Client: My starting point is a nanobody against a BrnT family toxin from Candidatus Blackburnbacteria, the toxin half of a bacterial toxin-antitoxin pair. How does it sit?
Target, BrnT family toxin: MPKPVDLSTIEGFDWDEANTIHIAKHNVDPKEAEEVFFDPRYKTIDDPKHSKTEERFVVYGKTGTERLLTVVFTVRSRKFRVVSARDMNREERRLYGKET
Starting nanobody: QVQLVESGGGLVQPGGSLRLSCAASGFTSSISNAGWYRQAPGKQRELVARFNVFGLTLYADSVKGRFTISGDNAKNTVYLQMNSLKPEDTAVYYCNAGRGGKSPDEDGEEYWGQGTQVTVSS

Computed backbone of the complex, before any changes:
Amino acid sequence: MPKPVDLSTIEGFDWDEANTIHIAKHNVDPKEAEEVFFDPRYKTIDDPKHSKTEERFVVYGKTGTERLLTVVFTVRSRKFRVVSARDMNREERRLYGKET
Amino acid sequence: QVQLVESGGGLVQPGGSLRLSCAASGFTSSISNAGWYRQAPGKQRELVARFNVFGLTLYADSVKGRFTISGDNAKNTVYLQMNSLKPEDTAVYYCNAGRGGKSPDEDGEEYWGQGTQVTVSS
């Protein structure tokens, strides 16, 4: 069973006006930010599935339209709360594997 | 080494149902990041349904409520149950599995199957 619903499963995303407006400053909407979490080749610094703190985490990934984003998030009440989402800079694209 | 093999495609009338299977071999762990994509002739490949390592699922708007993605860890198999099929669902369906990187030194991996044809026609 590839669906791990019986463990520390995340229940969804925590969106409100504040974080939606914040990422809109970078022309990112919530759907684009969420798609990064489904990129088969995503890259993250920490594994938020195993974290029990309210630390910030970073995921690098690609949207369905091939846009490369850096997403900063926290885990709150078993939901991902996106704090920031913007286009990757040059160094981040190198870490993700899109530039040499 | 890792191999994904799709099956279950075929010809079906509008309103009908099909269940696609994607059998994985060569994986050292259970499938936890996998999904289905489709490509119609002359179109770009598009996401249909996917689940990730965190247990979340994502569906294309065009298939929500009609398609269901699921899996069976014992068989290392991912399924796509397709109900209320429409001619617009006609495409080659591809299974995709991935493994993300957890550090700067660990690259992500991605695998594709060879596809199974689904044709919805009278």

Consultant: Residues are numbered straight along each chain, not by an antibody scheme. CDR2 does the greasy work: Leu56 lies among target Ile10, Glu11, Phe13, Phe38 and Phe80, Phe54 covers target Ile10 and Phe80, and Leu58 rests on target Phe38. Beside them, the side chains of Arg50 and Asn52 hydrogen-bond to the backbone of target Phe38 and Phe37. CDR3 runs along the target loop from Pro40 to Thr44, where Gly101 pairs backbone to backbone with target Tyr42 and Thr44, and Asp107 forms a salt bridge with target Lys43. All of this is modelled: nobody has made or tested any of these proteins, and both the structures and the effects on binding are computed. The starting design is the first incumbent, and only a mutation that ranks better replaces it.

Client: The first round is Gly100 to Leu, in CDR3. What is the glycine doing?

Consultant: Very little directly; it only skims target Pro40, Arg41 and Tyr42. The leucine ranks far lower, so the incumbent stays. The model settles on no trustworthy pose, so there are no new contacts to read. A likely reason is size: a bulky side chain now has to fit where there was none.

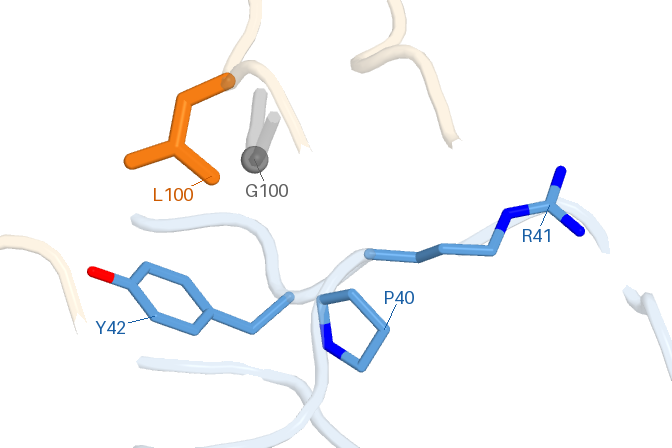
Gly100 (gray) to Leu (orange) in the nanobody, near target Pro40, Arg41 and Tyr42 (blue). The close-ups each come from a single predicted structure, whose polar contacts are dashed; the text counts only contacts that most of the models share.

Client: Next, Phe54 to Glu, in CDR2.

Consultant: Phe54 covers target Ile10 and Phe80, both hydrophobic. Glutamate is disfavored by the calculation, and the incumbent is kept. It still lies against the same two residues, and Gly100 even gains a backbone hydrogen bond with target Pro40. The probable trouble is a negative charge set against greasy neighbors.

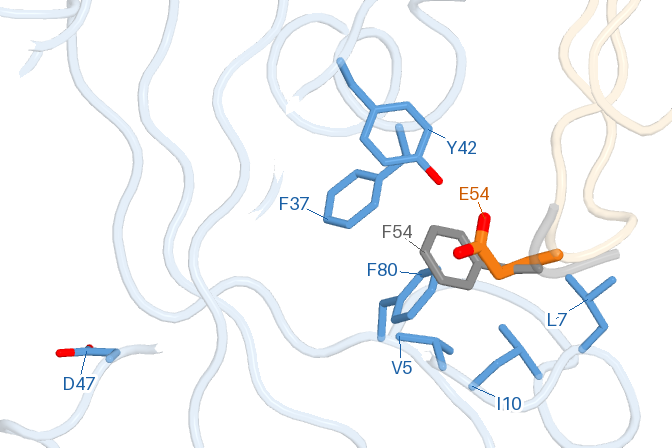
Phe54 to Glu in the nanobody, with target Val5, Leu7, Ile10, Phe37, Tyr42, Asp47 and Phe80.

Client: What about Asn52 to Val, also in CDR2?

Consultant: Asn52 packs against target Phe38 while its side chain hydrogen-bonds to the backbone of target Phe37. Valine is expected to be a much weaker binder, and it is not carried forward. Its pose is too uncertain to interpret, but valine's side chain cannot make a hydrogen bond, which probably matters here.

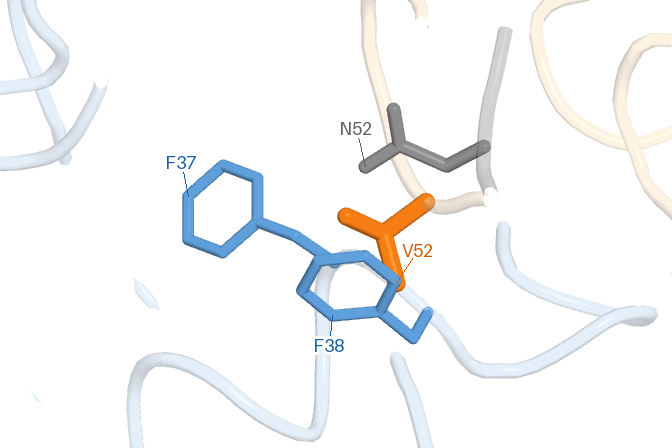
Asn52 to Val in the nanobody, with the variant laid onto the earlier design's pose, near target Phe37 and Phe38.

Client: And Asn52 to Ile, a larger hydrophobic residue?

Consultant: The same asparagine contacts are at stake: the hydrogen bond to target Phe37 and the packing on target Phe38. Isoleucine also ranks far worse than the incumbent, again without a dependable pose. The extra bulk does not make up for the lost polar group, as far as one can infer.

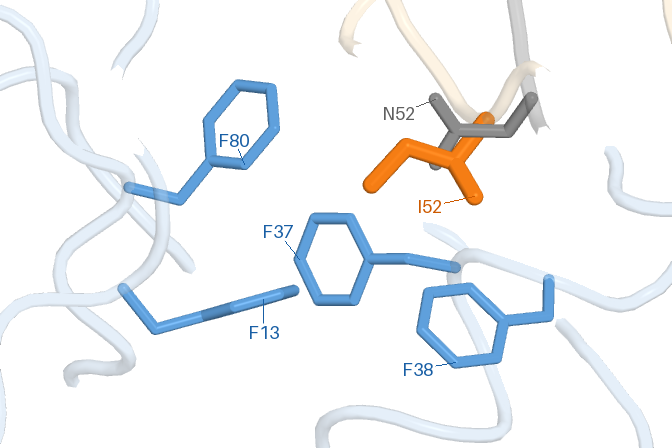
Asn52 to Ile in the nanobody, with target Phe13, Phe37, Phe38 and Phe80.

Client: Now Thr57 to Asn, between the two CDR2 leucines.

Consultant: Thr57 has only a glancing contact with target Phe38. The mutation is predicted to be neutral, so the incumbent stands. Asn57 grazes the same phenylalanine, while Leu56 picks up target Gly12 and Gly100 gains a backbone hydrogen bond with target Pro40. One polar side chain replaces another at the margin of the interface, which fits a small effect.

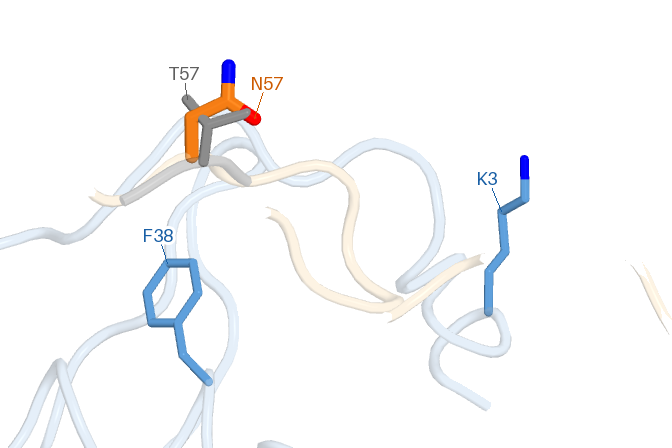
Thr57 to Asn in the nanobody, near target Lys3 and Phe38.

Client: Then Leu56 to Arg.

Consultant: Leu56 has the widest set of hydrophobic contacts in CDR2: target Ile10, Phe13, Phe38 and Phe80, with target Glu11 alongside. Arginine is predicted to be strongly deleterious, and the incumbent remains. No reliable pose emerges. Placing a long, charged side chain in a largely greasy pocket is the likely problem, even with an acidic residue nearby.

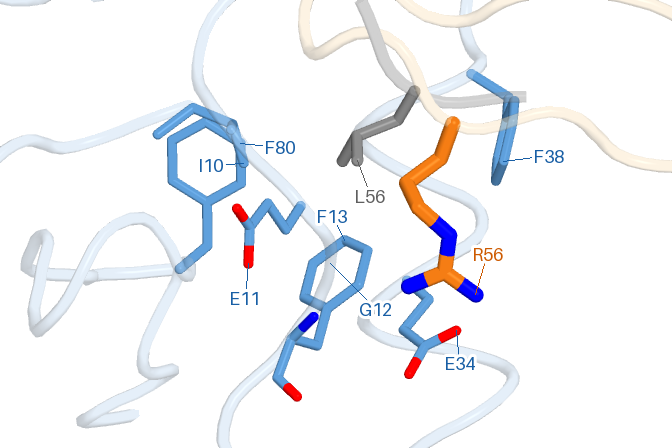
Leu56 to Arg in the nanobody, with target Ile10, Glu11, Gly12, Phe13, Glu34, Phe38 and Phe80.

Client: Moving to CDR3, Glu110 to Gly.

Consultant: Glu110 lies against target Pro40 and Arg41. Without its side chain the design ranks far lower, and the change is dropped. The predicted pose is not clear enough to show what replaces those contacts. Glycine removes both the bulk and the negative charge beside target Arg41, and this round cannot separate the two.

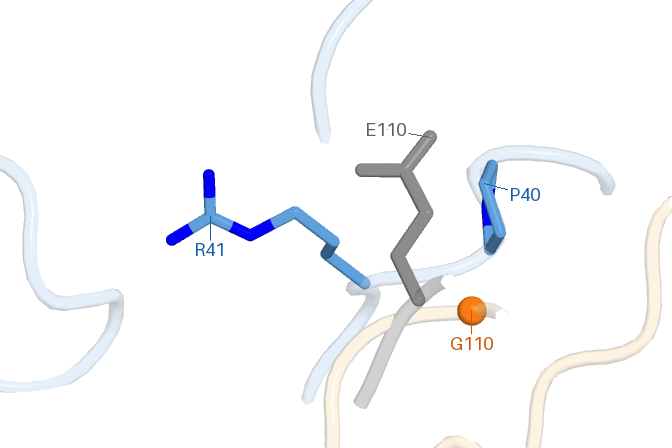
Glu110 to Gly in the nanobody, near target Pro40 and Arg41.

Client: Glu110 to Asp, then, which keeps the charge on a shorter side chain?

Consultant: The starting contacts are again target Pro40 and Arg41. Aspartate ranks about level with glutamate, so the incumbent is unchanged. Asp110 touches both residues and forms a salt bridge with target Arg41. Elsewhere, Gly100 and Ser103 gain backbone hydrogen bonds with target Pro40 and Thr44, while Pro104 loses its own to target Lys43. Keeping the negative charge plausibly explains why the change is tolerated.

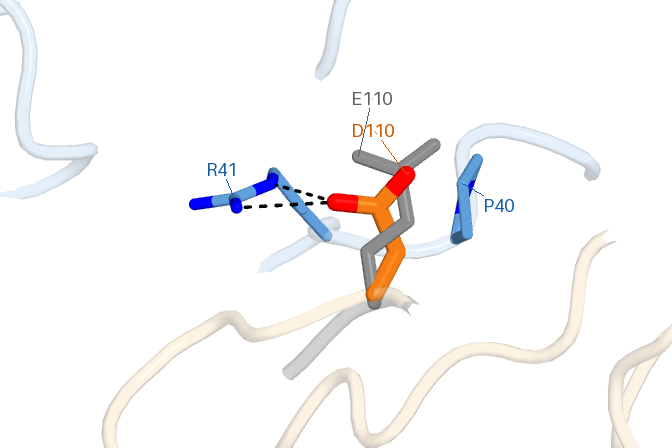
Glu110 to Asp in the nanobody, beside target Pro40 and Arg41.

Client: Gly101 to Arg is next.

Consultant: Gly101 contributes backbone hydrogen bonds with target Tyr42 and Thr44. Arginine is predicted to make no real difference, and it is not adopted. It keeps those backbone bonds, adds side-chain hydrogen bonds to the backbone of target Arg41, Tyr96 and Lys98, and packs on target Lys43 and Tyr96. The salt bridge from Asp107 to target Lys43 disappears, however. Perhaps gain and loss offset each other, since the new positive charge sits in a patch already rich in lysine and arginine.

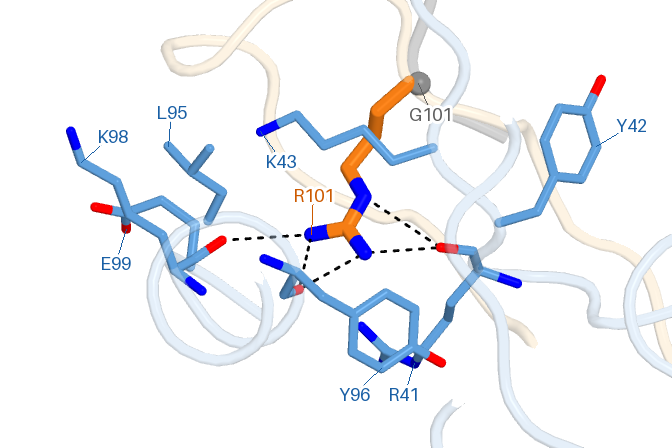
Gly101 to Arg in the nanobody, with target Arg41, Tyr42, Lys43, Leu95, Tyr96, Lys98 and Glu99.

Client: Back to CDR2 for Leu56 to Ile, a hydrophobic swap of equal size.

Consultant: Leu56 is the residue surrounded by target Ile10, Glu11, Phe13, Phe38 and Phe80. Isoleucine is strongly disfavored by the calculation, and leucine stays. With no firm pose, the contacts do not explain why. Size and polarity are nearly unchanged, so the different branching of the side chain is the most likely suspect.

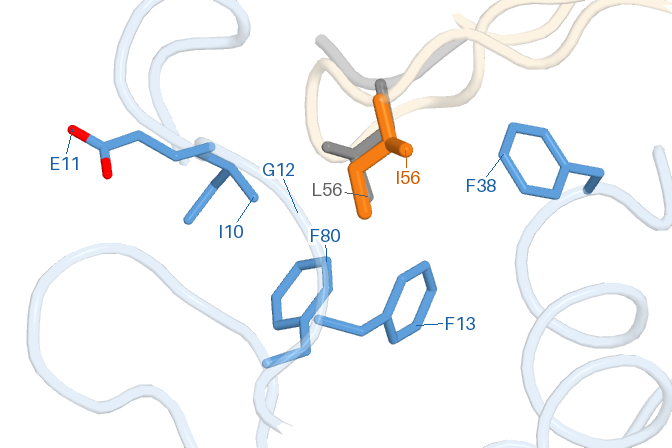
Leu56 to Ile in the nanobody, with target Ile10, Glu11, Gly12, Phe13, Phe38 and Phe80.

Client: Asn33 to Val, in CDR1?

Consultant: Asn33 sits at the edge, lightly touching target Asp39, Pro40 and Tyr42. Valine is expected to be a weaker binder, so it goes no further. The pose is again unreliable. Losing a polar side chain may contribute, but such slight contacts do not really account for the result.

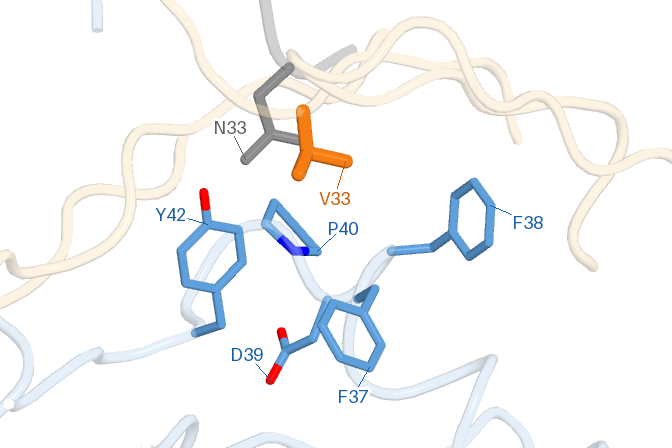
Asn33 to Val in the nanobody, near target Phe37, Phe38, Asp39, Pro40 and Tyr42.

Client: Asn52 to Leu next.

Consultant: As before, Asn52 hydrogen-bonds to the backbone of target Phe37 and packs on target Phe38. Leucine ranks far worse, leaving the incumbent in place and no pose worth reading. Like valine and isoleucine, it cannot replace the side-chain hydrogen bond.

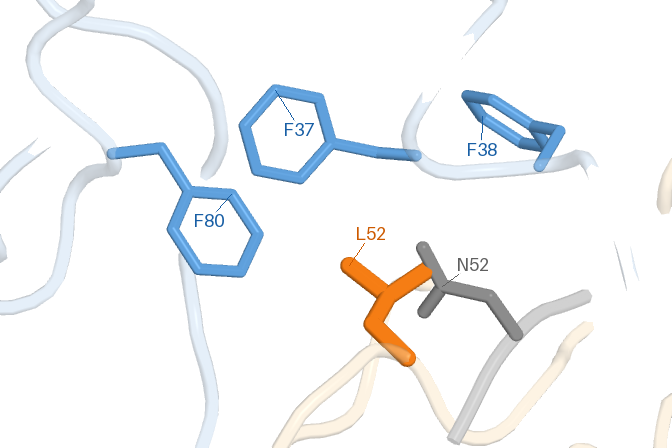
Asn52 to Leu in the nanobody, with target Phe37, Phe38 and Phe80.

Client: Gly108 to Gln, in CDR3.

Consultant: Gly108 has one contact, a hydrogen bond from its backbone to target Arg41. Glutamine ranks better and becomes the new incumbent. Its side chain hydrogen-bonds to the backbone of target Arg41 and Tyr96 and packs on target Arg41 and Lys43. Ser103 also gains contacts with target Lys43 and Thr44, although Pro104 and Asp107 both let go of target Lys43. A long polar side chain that reaches two backbone sites is the probable benefit.

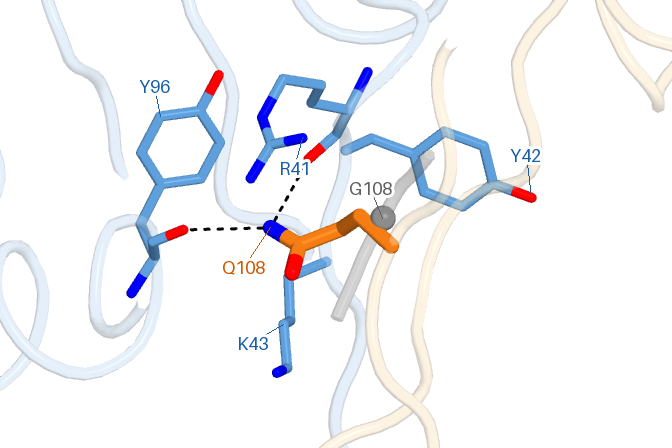
Gly108 to Gln in the nanobody, with target Arg41, Tyr42, Lys43 and Tyr96.

Client: With Gln108 in the incumbent, how does Leu56 to Ile fare?

Consultant: Leu56 now touches target Gly12 as well as Ile10, Glu11, Phe13, Phe38 and Phe80. Isoleucine ranks far lower here too, and the incumbent holds. This time there is a pose to examine: the nanobody shifts, and Ile56 keeps only target Phe80. The lost packing fits the poor ranking, and side-chain shape remains the likely cause.

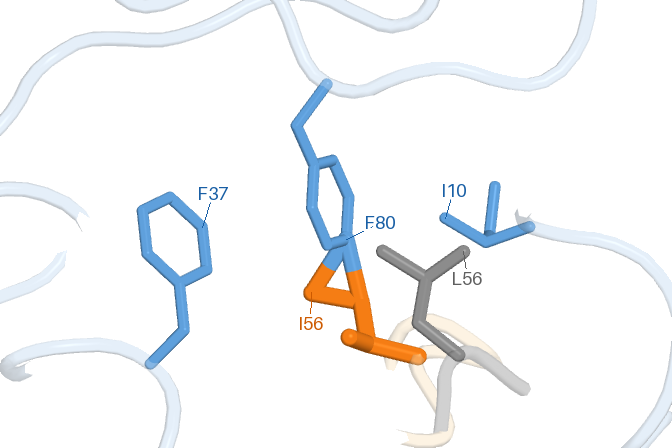
Leu56 to Ile in the nanobody, with the old binder laid onto the new pose, near target Ile10, Phe37 and Phe80.

Client: Now Phe54 to Trp.

Consultant: Phe54 still packs on target Ile10 and Phe80. Tryptophan is predicted to be beneficial and is carried forward, so the incumbent now has both Gln108 and Trp54. Trp54 keeps the old contacts, extends to target Phe37 and Tyr42, and gains a backbone hydrogen bond with target Ile10. A larger aromatic surface suits this hydrophobic, aromatic patch.

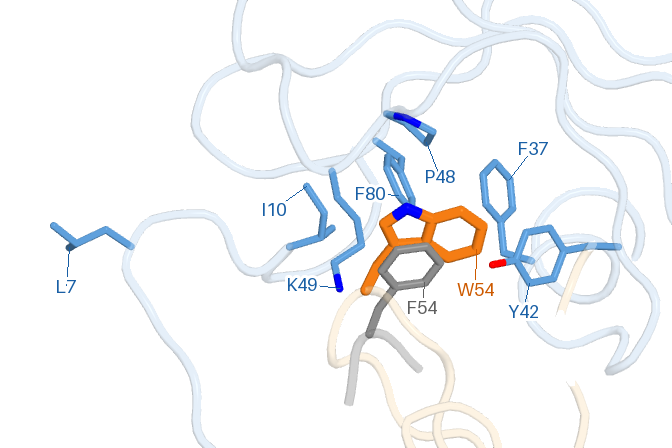
Phe54 to Trp in the nanobody, with target Leu7, Ile10, Phe37, Tyr42, Pro48, Lys49 and Phe80.

Client: Glu110 to Ile, on that incumbent?

Consultant: Glu110 is still packed against target Pro40 and Arg41. Isoleucine is predicted to be deleterious, and glutamate is retained. Ile110 touches the same two residues, but the pose shifts: Gly101 and Ser103 lose their backbone hydrogen bonds with the target loop, while Asp61 gains a salt bridge with target Lys31. Losing the negative charge near target Arg41 is a reasonable explanation.

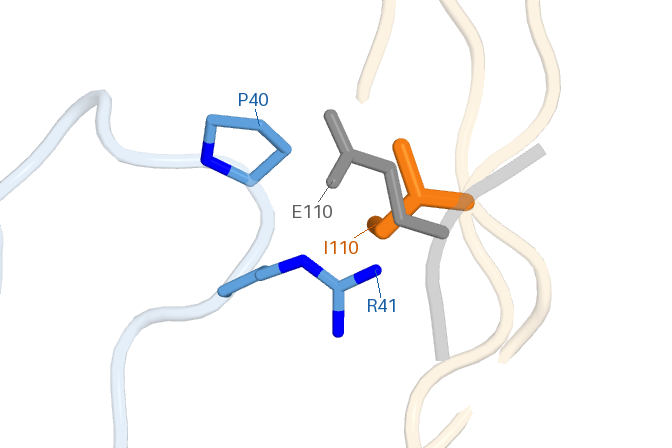
Glu110 to Ile in the nanobody, near target Pro40 and Arg41.

Client: And Leu58 to Pro, in CDR2?

Consultant: Leu58 packs on target Phe38. Proline is expected to be a far weaker binder, and the incumbent survives. Pro58 still meets target Phe38, yet the pose moves, Arg50 loses its hydrogen bond to that residue's backbone, and Trp54 loses its contacts with target Ile10. Proline's rigid ring probably disturbs the neighboring loop.

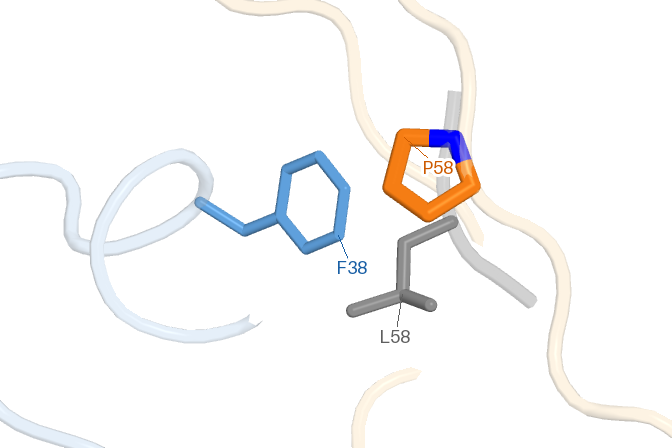
Leu58 to Pro in the nanobody, beside target Phe38.

Client: Where does that leave the design?

Consultant: The overall best is the starting nanobody with Gly108 to Gln and Phe54 to Trp. It ranks far better than the start, with moderate confidence in its modelled interface.
Final nanobody: QVQLVESGGGLVQPGGSLRLSCAASGFTSSISNAGWYRQAPGKQRELVARFNVWGLTLYADSVKGRFTISGDNAKNTVYLQMNSLKPEDTAVYYCNAGRGGKSPDEDQEEYWGQGTQVTVSS

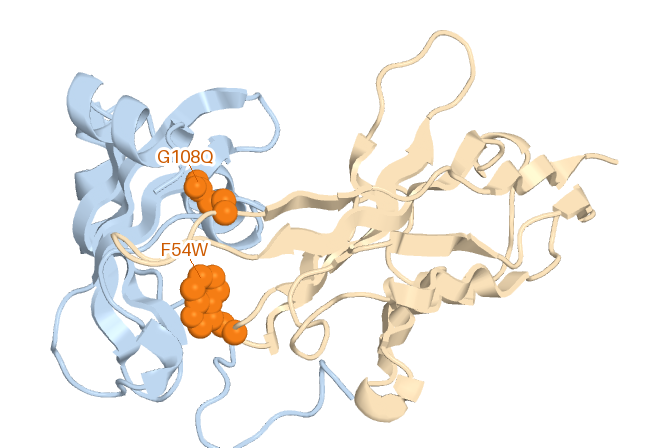
The whole final complex, with the target in pale blue, the nanobody in pale orange, and the side chains that differ from the start as orange spheres.

Client: So what does this target want from a binder?

Consultant: The predictions favor a hydrophobic CDR2 with a few well-placed polar groups. Position 56 wants leucine: arginine and isoleucine both rank far worse. Position 54 wants a broad aromatic against target Ile10 and Phe80, with tryptophan ahead of phenylalanine and glutamate behind. Position 52 needs a side chain that can hydrogen-bond to the backbone of target Phe37, as asparagine does; three plain hydrophobic residues all fail to replace it in the predictions. Proline is best avoided at 58.

Along the target's basic loop, position 110 favors a negative charge, glutamate or aspartate, over glycine or isoleucine. Position 108 gains from glutamine, whose side chain reaches the backbone of target Arg41 and Tyr96. Leucine at 100 is best avoided, while 101 tolerates arginine without a gain. At 33, asparagine is preferred to valine, though the reason is unclear. More contacts alone do not guarantee a better ranking, as arginine at 101 shows; the kind of side chain has to match the patch it meets.